An arginine on one of the target's helices stood out in this site, because side chains from two strands and a loop of the starting binder converged on it. The target was a MarR family DNA-binding transcriptional regulator from Micromonospora, possibly a single domain of it, and the binder was an 80-residue miniprotein. All structures and outcomes here were computed, so every binding effect is a prediction.

Target sequence: MSDGVARDLRLVVGRLARRLRQLHAAEHEGDRTSFIELGVLTRLVREGPSSPTRLAAGERVTSQAVTAAVSELVHRGHLRRRPDPDDGRRVLVEVTDTGRAALHAREQVLGDRLAHVVAGLTAAERTHLASVIPLLEKVADEL

Starting binder: MLLLEIRYAEDGVLAIIDAYRDEDGNEKYFIDVYLLGEGATIEDEFLAQPVEIVGVSGYTEEEAKELAKELVKEVIEKLQ

Predicted starting complex, target first:
């Protein structure tokens, strides 16, 4: 059994994931897209209001980098700070409606571009791709 | 169409430079910057945490490489 298939799969999936991140994050020429900021937004949408300390605890980056990302998102109006109802001396960070809309809009762009690329495949190619997806799910489950 | 891919790493920070040609024949570069985890190689961005991406048009390959070096230096200083 060839180790070449496993190696090729690893490389292709990595390349595809990188391309998807490029499409999701970088829409405008010259704009820098921070994945730290995107990660903070995504986590807050999923989990609700949180403190900067708690947001940093699950990341590979420093608390300083997370604090800077929160500050930038607050400046842009995507997050806001509010007092912690359980400890009025602390603050929580939460997503605004503007922040939710911005994240949703980025995710829509990704979906539209994938659909466009898939529509450009031949019918045979689309059928083959569709048959491979369950195999990829099986591989992911057993890792 | 992907024209080339260049990988550059310094002090635990990886940049991947991808060049694409658009429908009008113009080259566009994406520079993806990552933090490398312990044990990660420059070949395995799965083990790396993405930090930021910049896309530019009208750059030469050398200009894209210089931008990548600048971004890597900034990340090293910012996240050290």
């Amino acid at each position: 059994m060839s180790d070449g298939v496993a190696r090729d799969l690893r490389l292709v999936v990595g390349r595809l994931a990188r391309r998807l991140r490029q499409l999701h994050a970088a829409e405008h020429e010259g704009d820098r897209t921070s994945f730290i900021e995107l990660g903070v937004l995504t986590r807050l949408v999923r989990e609700g209001p949180s403190s900067p300390t708690r947001l940093a605890a699950g990341e590979r980056v420093t608390s300083q980098a997370v604090t800077a990302a929160v500050s930038e998102l607050v400046h842009r109006g995507h997050l806001r700070r509010r007092p912690d109802p359980d400890d009025g001396r602390r603050v929580l960070v939460e997503v605004t409606d503007t922040g939710r809309a911005a994240l949703h809009a980025r995710e829509q762009v990704l979906g539209d571009r994938l659909a466009h690329v898939v529509a450009g495949l031949t019918a045979a190619e689309r059928t083959h791709l569709a048959s491979v997806i369950p195999l990829l799910e099986k591989v992911a489950d057993e890792l | 169409m992907l024209l080339l891919e260049i990988r550059y790493a310094e002090d635990g920070v990886l940049a991947i430079i991808d060049a694409y040609r658009d429908e009008d024949g113009n080259e566009k570069y994406f520079i993806d910057v990552y933090l490398l985890g312990e044990g990660a190689t420059i070949e395995d961005e799965f083990l790396a945490q993405p930090v930021e991406i910049v896309g530019v048009s009208g750059y030469t390959e050398e200009e894209a490489k210089e931008l990548a070096k600048e971004l890597v230096k900034e990340v090293i200083e910012k996240l050290q």

Binder E5, D18 and E45 formed salt bridges to that arginine, target R18. Nearby, the binder's fourth strand paired backbone to backbone with target G30, T33 and F35. Each mutant was built on the current lead, initially this starting design, and compared with it.

The first mutant combined Y to F at position 34 with E to D at position 74. Binder Y34 had hydrogen-bonded to target R21, and binder E74 had formed a salt bridge with target R32. Under these edits, predicted affinity hardly moved, and the lead stayed. Binder D74 kept its bridge, while F34 packed on target R21 and binder D32 gained a bridge to that arginine, perhaps offsetting lost hydrogen bonds.

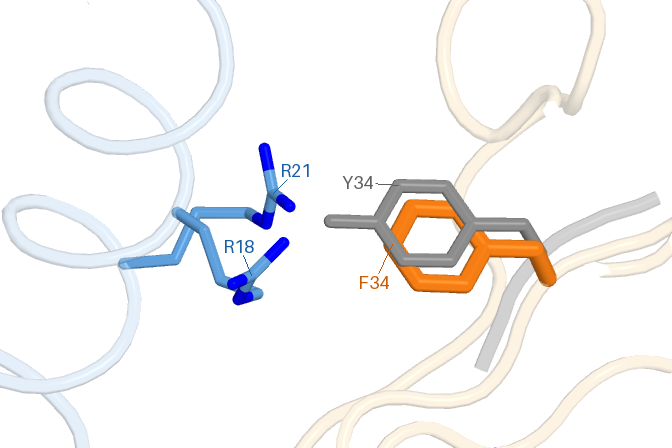
Y to F at position 34 near target R18 and R21, with the old side chain gray, the new one orange and target residues blue. Each close-up shows one of several predicted models, with close polar atoms joined by dashes; the text follows the consensus of the predictions, so the two can differ.

Next came I to V at position 53, where the fourth-strand isoleucine had packed on target R21, Q22 and F35. Against the target, the valine form was predicted to perform better, and it became the current lead. It kept its backbone bond to target T33 and packed on Q22, A25, T33 and F35, suggesting that a smaller branched side chain fitted more comfortably.

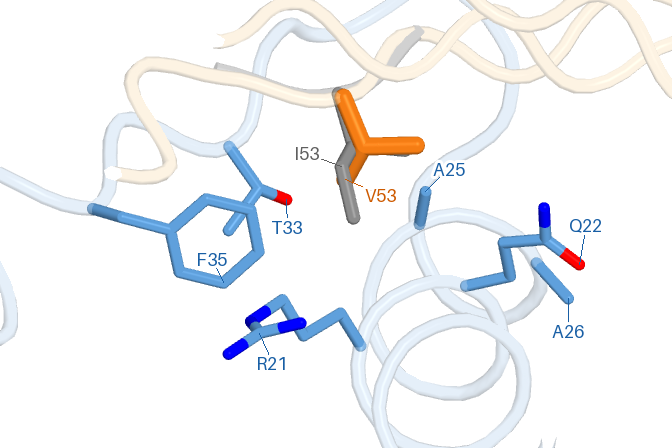
I to V at position 53, with target R21, Q22, A25, T33 and F35.

K to Y at position 28 was paired with V to Y at position 51. Binder K28 had bridged to target E29, and binder V51 had bonded to the backbone of target F35. The predicted effect was reduced target engagement. Binder Y51 kept that bond and reached target I36, but Y28 made no lasting contact, so the lost charge pair may have contributed.

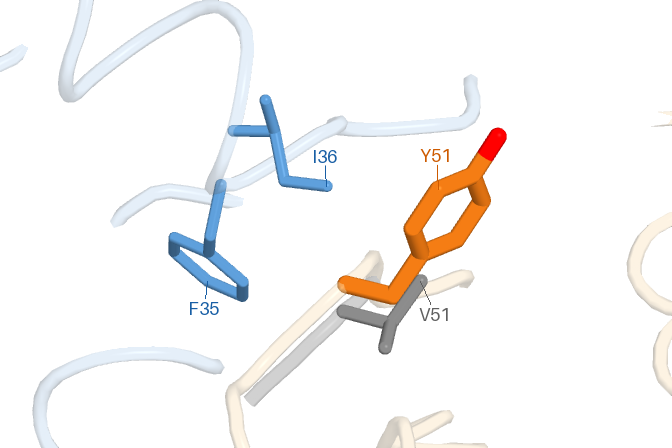
V to Y at position 51, with target F35 and I36.

E to A at position 74 altered the helix residue that bridged to target R32. This edit worsened modelled binding considerably. Alanine held no stable contact with the target. Since aspartate had been tolerated earlier, the negative charge probably mattered more than side-chain length.

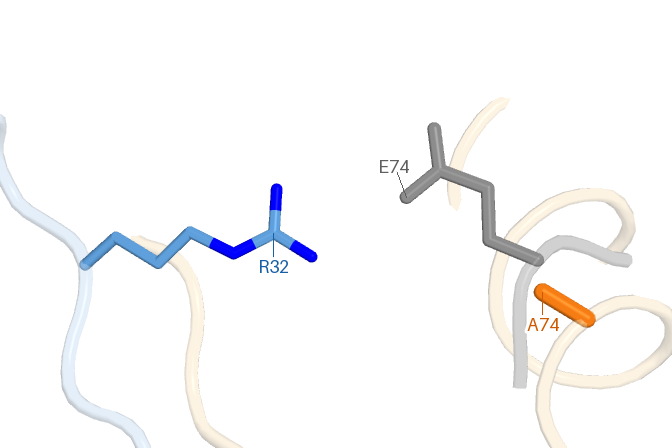
E to A at position 74, with target R32.

V to S at position 51 revisited the strand residue paired with target F35. Under this edit, predicted affinity fell steeply, and no reliable binding arrangement emerged. Valine favors an extended backbone more than serine does, so the pairing strand may have become less stable.

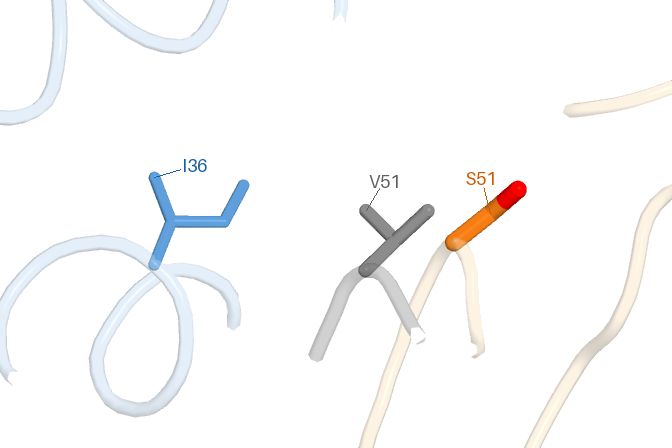
V to S at position 51, with target I36.

G to H at position 55 added a side chain where the binder's backbone bonded to target G30. The histidine form was predicted to perform far worse than the current lead, and its placement was uncertain. The ring was plausibly too bulky for so close an approach.

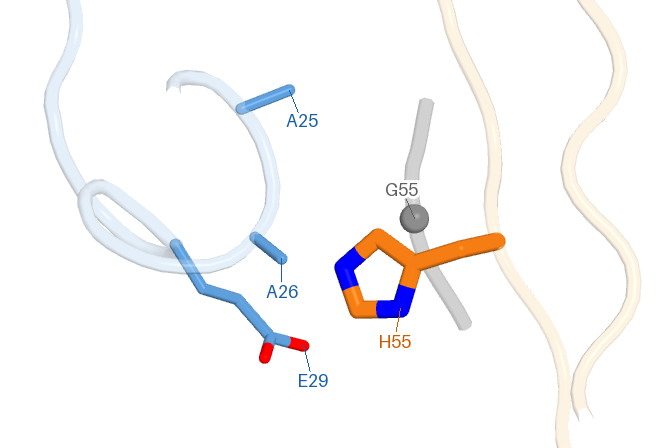
G to H at position 55, with target A25, A26 and E29.

D to N at position 18 accompanied F to Y at position 30. Binder D18 had bridged to target R18 and hydrogen-bonded to Q22, while binder F30 had rested on target Q22, A25 and A26. Computed engagement was greatly reduced. The asparagine offered only neutral hydrogen bonds to target R18 and Q22, and the tyrosine lost target A25. The missing charge was a likely cause, though neither edit was tested alone.

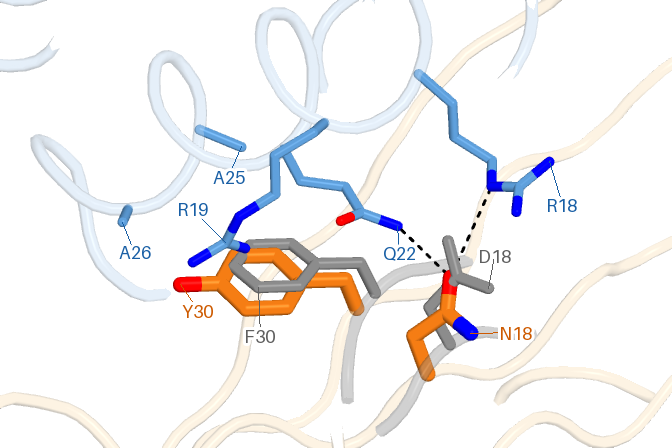
D to N at position 18 and F to Y at position 30, with target R18, Q22, A25 and A26.

Another mutant joined E to Y at position 5 with V to I at position 54. Binder E5 had bridged to target R18, and binder V54 had lain against target R32. The pair weakened predicted binding severely and left no trustworthy model of the complex. Removing an acid beside the arginine could explain this, as could crowding by isoleucine.

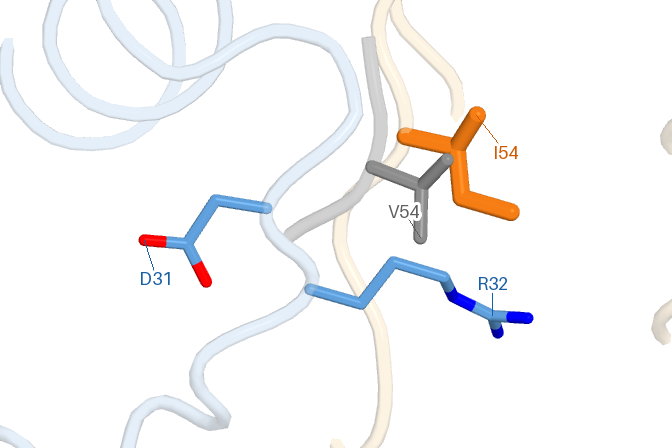
V to I at position 54, with target D31 and R32.

D to R at position 32 changed a third-strand residue that packed on target R18 and Q22 and hydrogen-bonded to the latter. Under this edit, expected affinity dropped sharply, and the binder could not be placed with confidence. A long cation probably suited neither the space nor the charge near target R18 and R21.

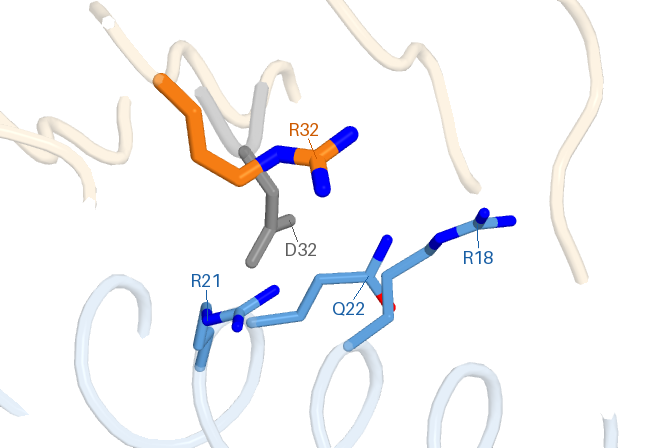
D to R at position 32, with target R18, R21 and Q22.

Y to N at position 20 replaced a second-strand ring that lay on target R19. The asparagine form performed far worse than the current lead in the prediction, with no dependable bound structure. It may have been too short to cover the arginine's hydrocarbon stem.

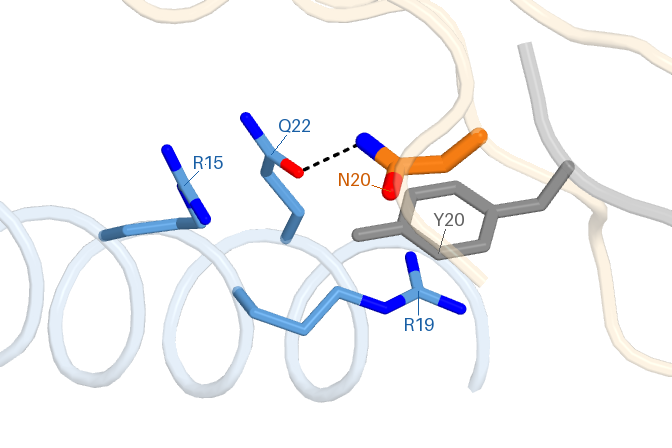
Y to N at position 20, with target R15, R19 and Q22.

E to I at position 5 came with Y to K at position 34. Binder E5 had bridged to target R18, whereas Y34 only grazed target R18 and R21 in the current lead. Predicted engagement was much reduced, and the binding geometry was unresolved. Both edits made the binder more positive opposite arginines, which presumably disfavored the approach.

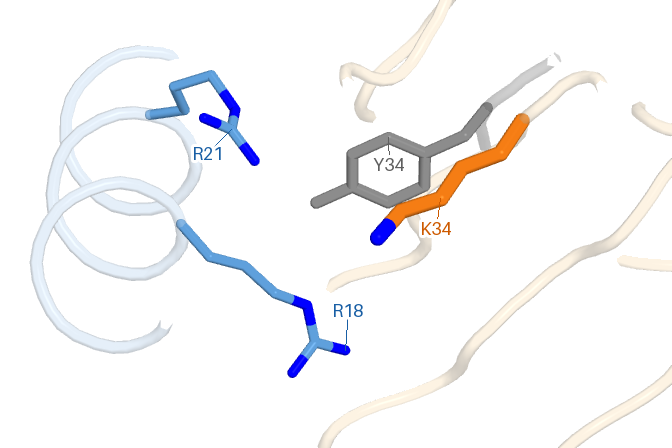
Y to K at position 34, with target R18 and R21.

R to H at position 7 was tried with K to V at position 28. Binder R7 had sat near the like charge of target R18, and binder K28 had bridged to target E29. Together the edits greatly worsened modelled binding, leaving no convincing complex. Any relief from repulsion may have been outweighed by losing the lysine's bridge.

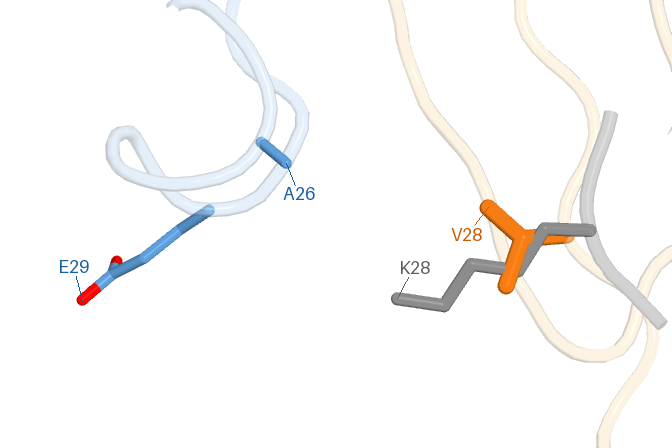
K to V at position 28, with target A26 and E29.

G to P at position 37 was combined with G to A at position 55. Binder G37, in a loop, had brushed target R60, and binder G55 had bonded to the backbone of target G30. Under these edits, predicted affinity rose, and both passed into the current lead. Binder A55 kept the bond and packed on target A25, while P37 still only brushed target R60. A methyl group may have fitted where histidine had not, although proline could also have helped by stiffening the loop.

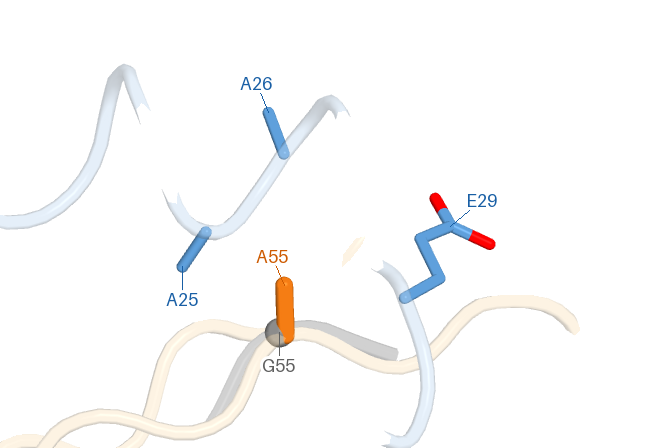
G to A at position 55, with target A25, A26 and E29.

D to E at position 32 went with E to K at position 77. Binder D32 had contacted target R18 and Q22, and binder E77 had no persistent partner. This form was predicted to perform worse than the current lead. The glutamate shifted to target R21 and F35, bridging to the former, while the lysine stayed uninvolved and binder D44 lost its bridge to target R10. The extra length may have pulled position 32 from a better placement.

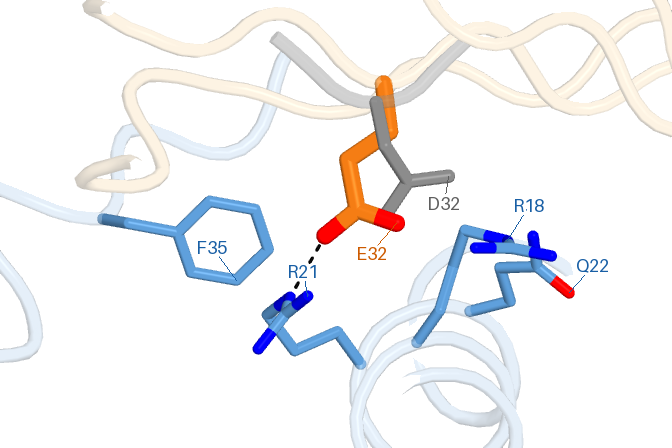
D to E at position 32, with target R18, R21, Q22 and F35.

P to R at position 50 was paired with E to R at position 74. Binder P50 had packed on target R21 and F35, and binder E74 had bridged to target R32. Computed engagement was heavily reduced, with no credible docking arrangement. Each new arginine would have faced a target arginine, making repulsion a likely reason.

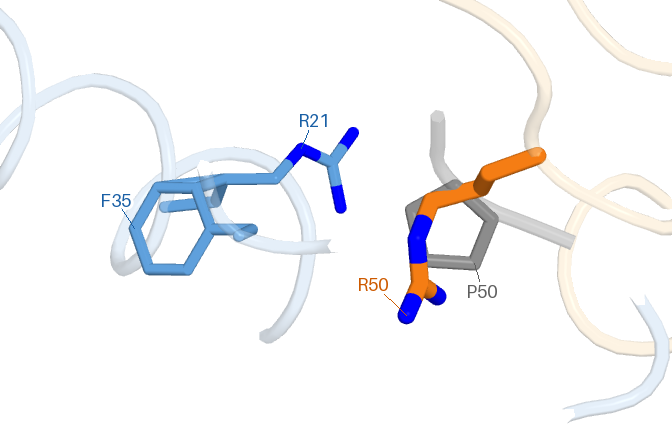
P to R at position 50, with target R21 and F35.

D to R at position 18 accompanied S to H at position 57. Binder D18 had engaged target R18 and Q22, and binder S57 had hydrogen-bonded to target E29. The combination worsened predicted binding markedly. Histidine kept that hydrogen bond, but the new arginine lay against target R18, which lost its contacts with binder E5 and I16. The charge reversal seemed the likelier cause.

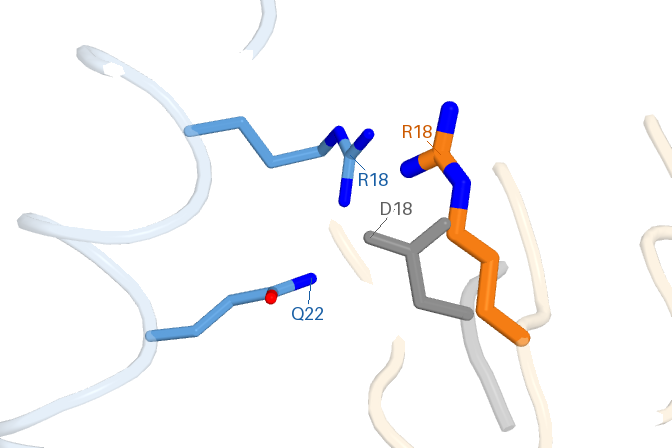
D to R at position 18, with target R18 and Q22.

Y to R at position 20 came with D to N at position 32. Binder Y20 had packed on target R19, and binder D32 on target R18 and Q22. Under these edits, expected affinity moved upward, and the mutant became the current lead. Binder R20 packed on target R19 despite their like charges, N32 preserved the aspartate's contacts, and binder E45 added packing on target R18. Reach at position 20 and shape at position 32 apparently mattered more than charge, though the contacts did not clearly explain the gain.

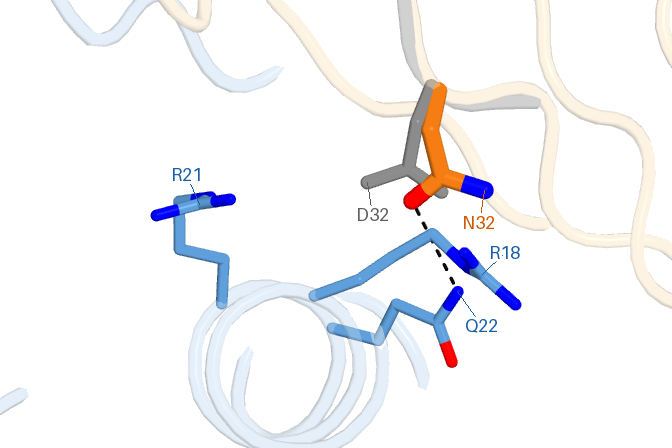
D to N at position 32, with target R18, R21 and Q22.

F to A at position 46 trimmed a loop residue that packed on target R10 and V13. The alanine form was predicted to outperform the current lead and replaced it. It touched only target R10. Lost packing did not account for an improvement, but the loop may have settled more easily without the ring.

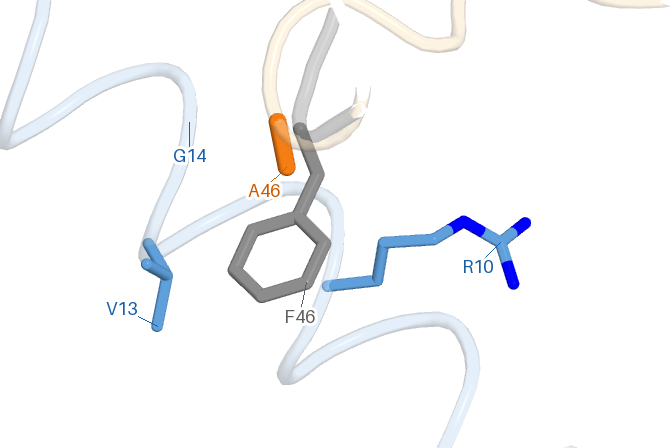
F to A at position 46, with target R10, V13 and G14.

E to D at position 45 shortened a loop residue that packed on target G14 and R18 and bridged to the latter. Predicted engagement was far below that of the current lead. Aspartate kept the bridge but lost the packing, and binder A55 lost its backbone bond to target G30. The shorter reach may have shifted the whole binder.

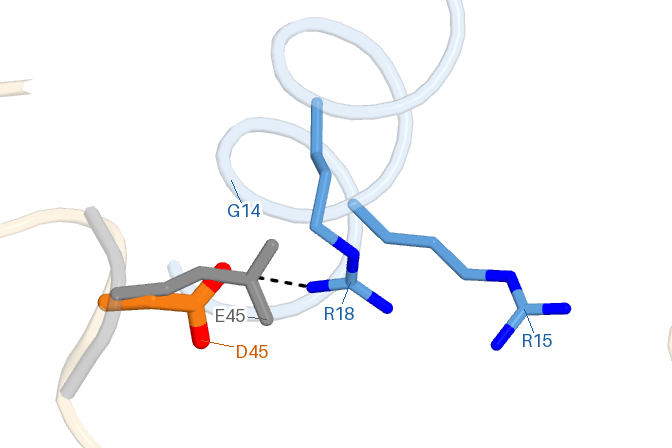
E to D at position 45, with target G14, R15 and R18.

The best design overall was therefore the alanine 46 mutant, carrying R20, N32, P37, A46, V53 and A55. It was predicted to bind far better than the start, with a confidently modelled interface.

Final binder: MLLLEIRYAEDGVLAIIDARRDEDGNEKYFINVYLLPEGATIEDEALAQPVEVVAVSGYTEEEAKELAKELVKEVIEKLQ

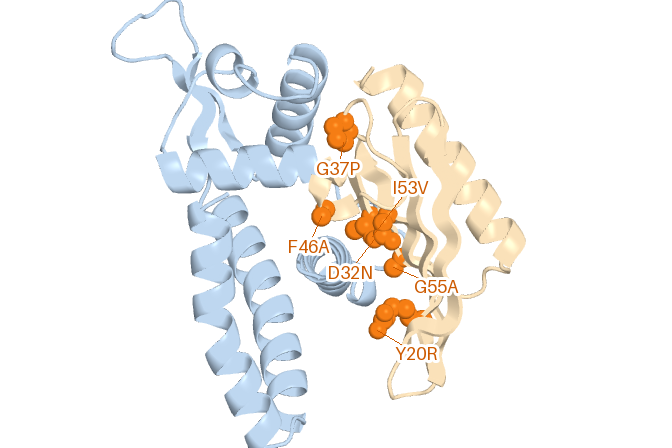
The whole final complex, with the target pale blue, the binder pale orange and side chains that differ from the start as orange spheres.

The predictions favored a binder that met target R18 with acids at positions 5, 18 and 45, specifically glutamate at 45, and met target R32 with an acid at 74. Lysine at 28 suited target E29. Along the pairing strand, they favored valine at 51 and 53 and a small residue at 55. Position 32 appeared to want a short polar side chain for target Q22, position 20 one large enough to lie along target R19, and position 46 did well with alanine. The evidence at 5, 18 and 28 came only from paired edits. The predictions argued against losing those salt bridges, putting bulk at 55 or serine at 51, shortening 20 or 45, and placing positive charge opposite target R18, R21 or R32.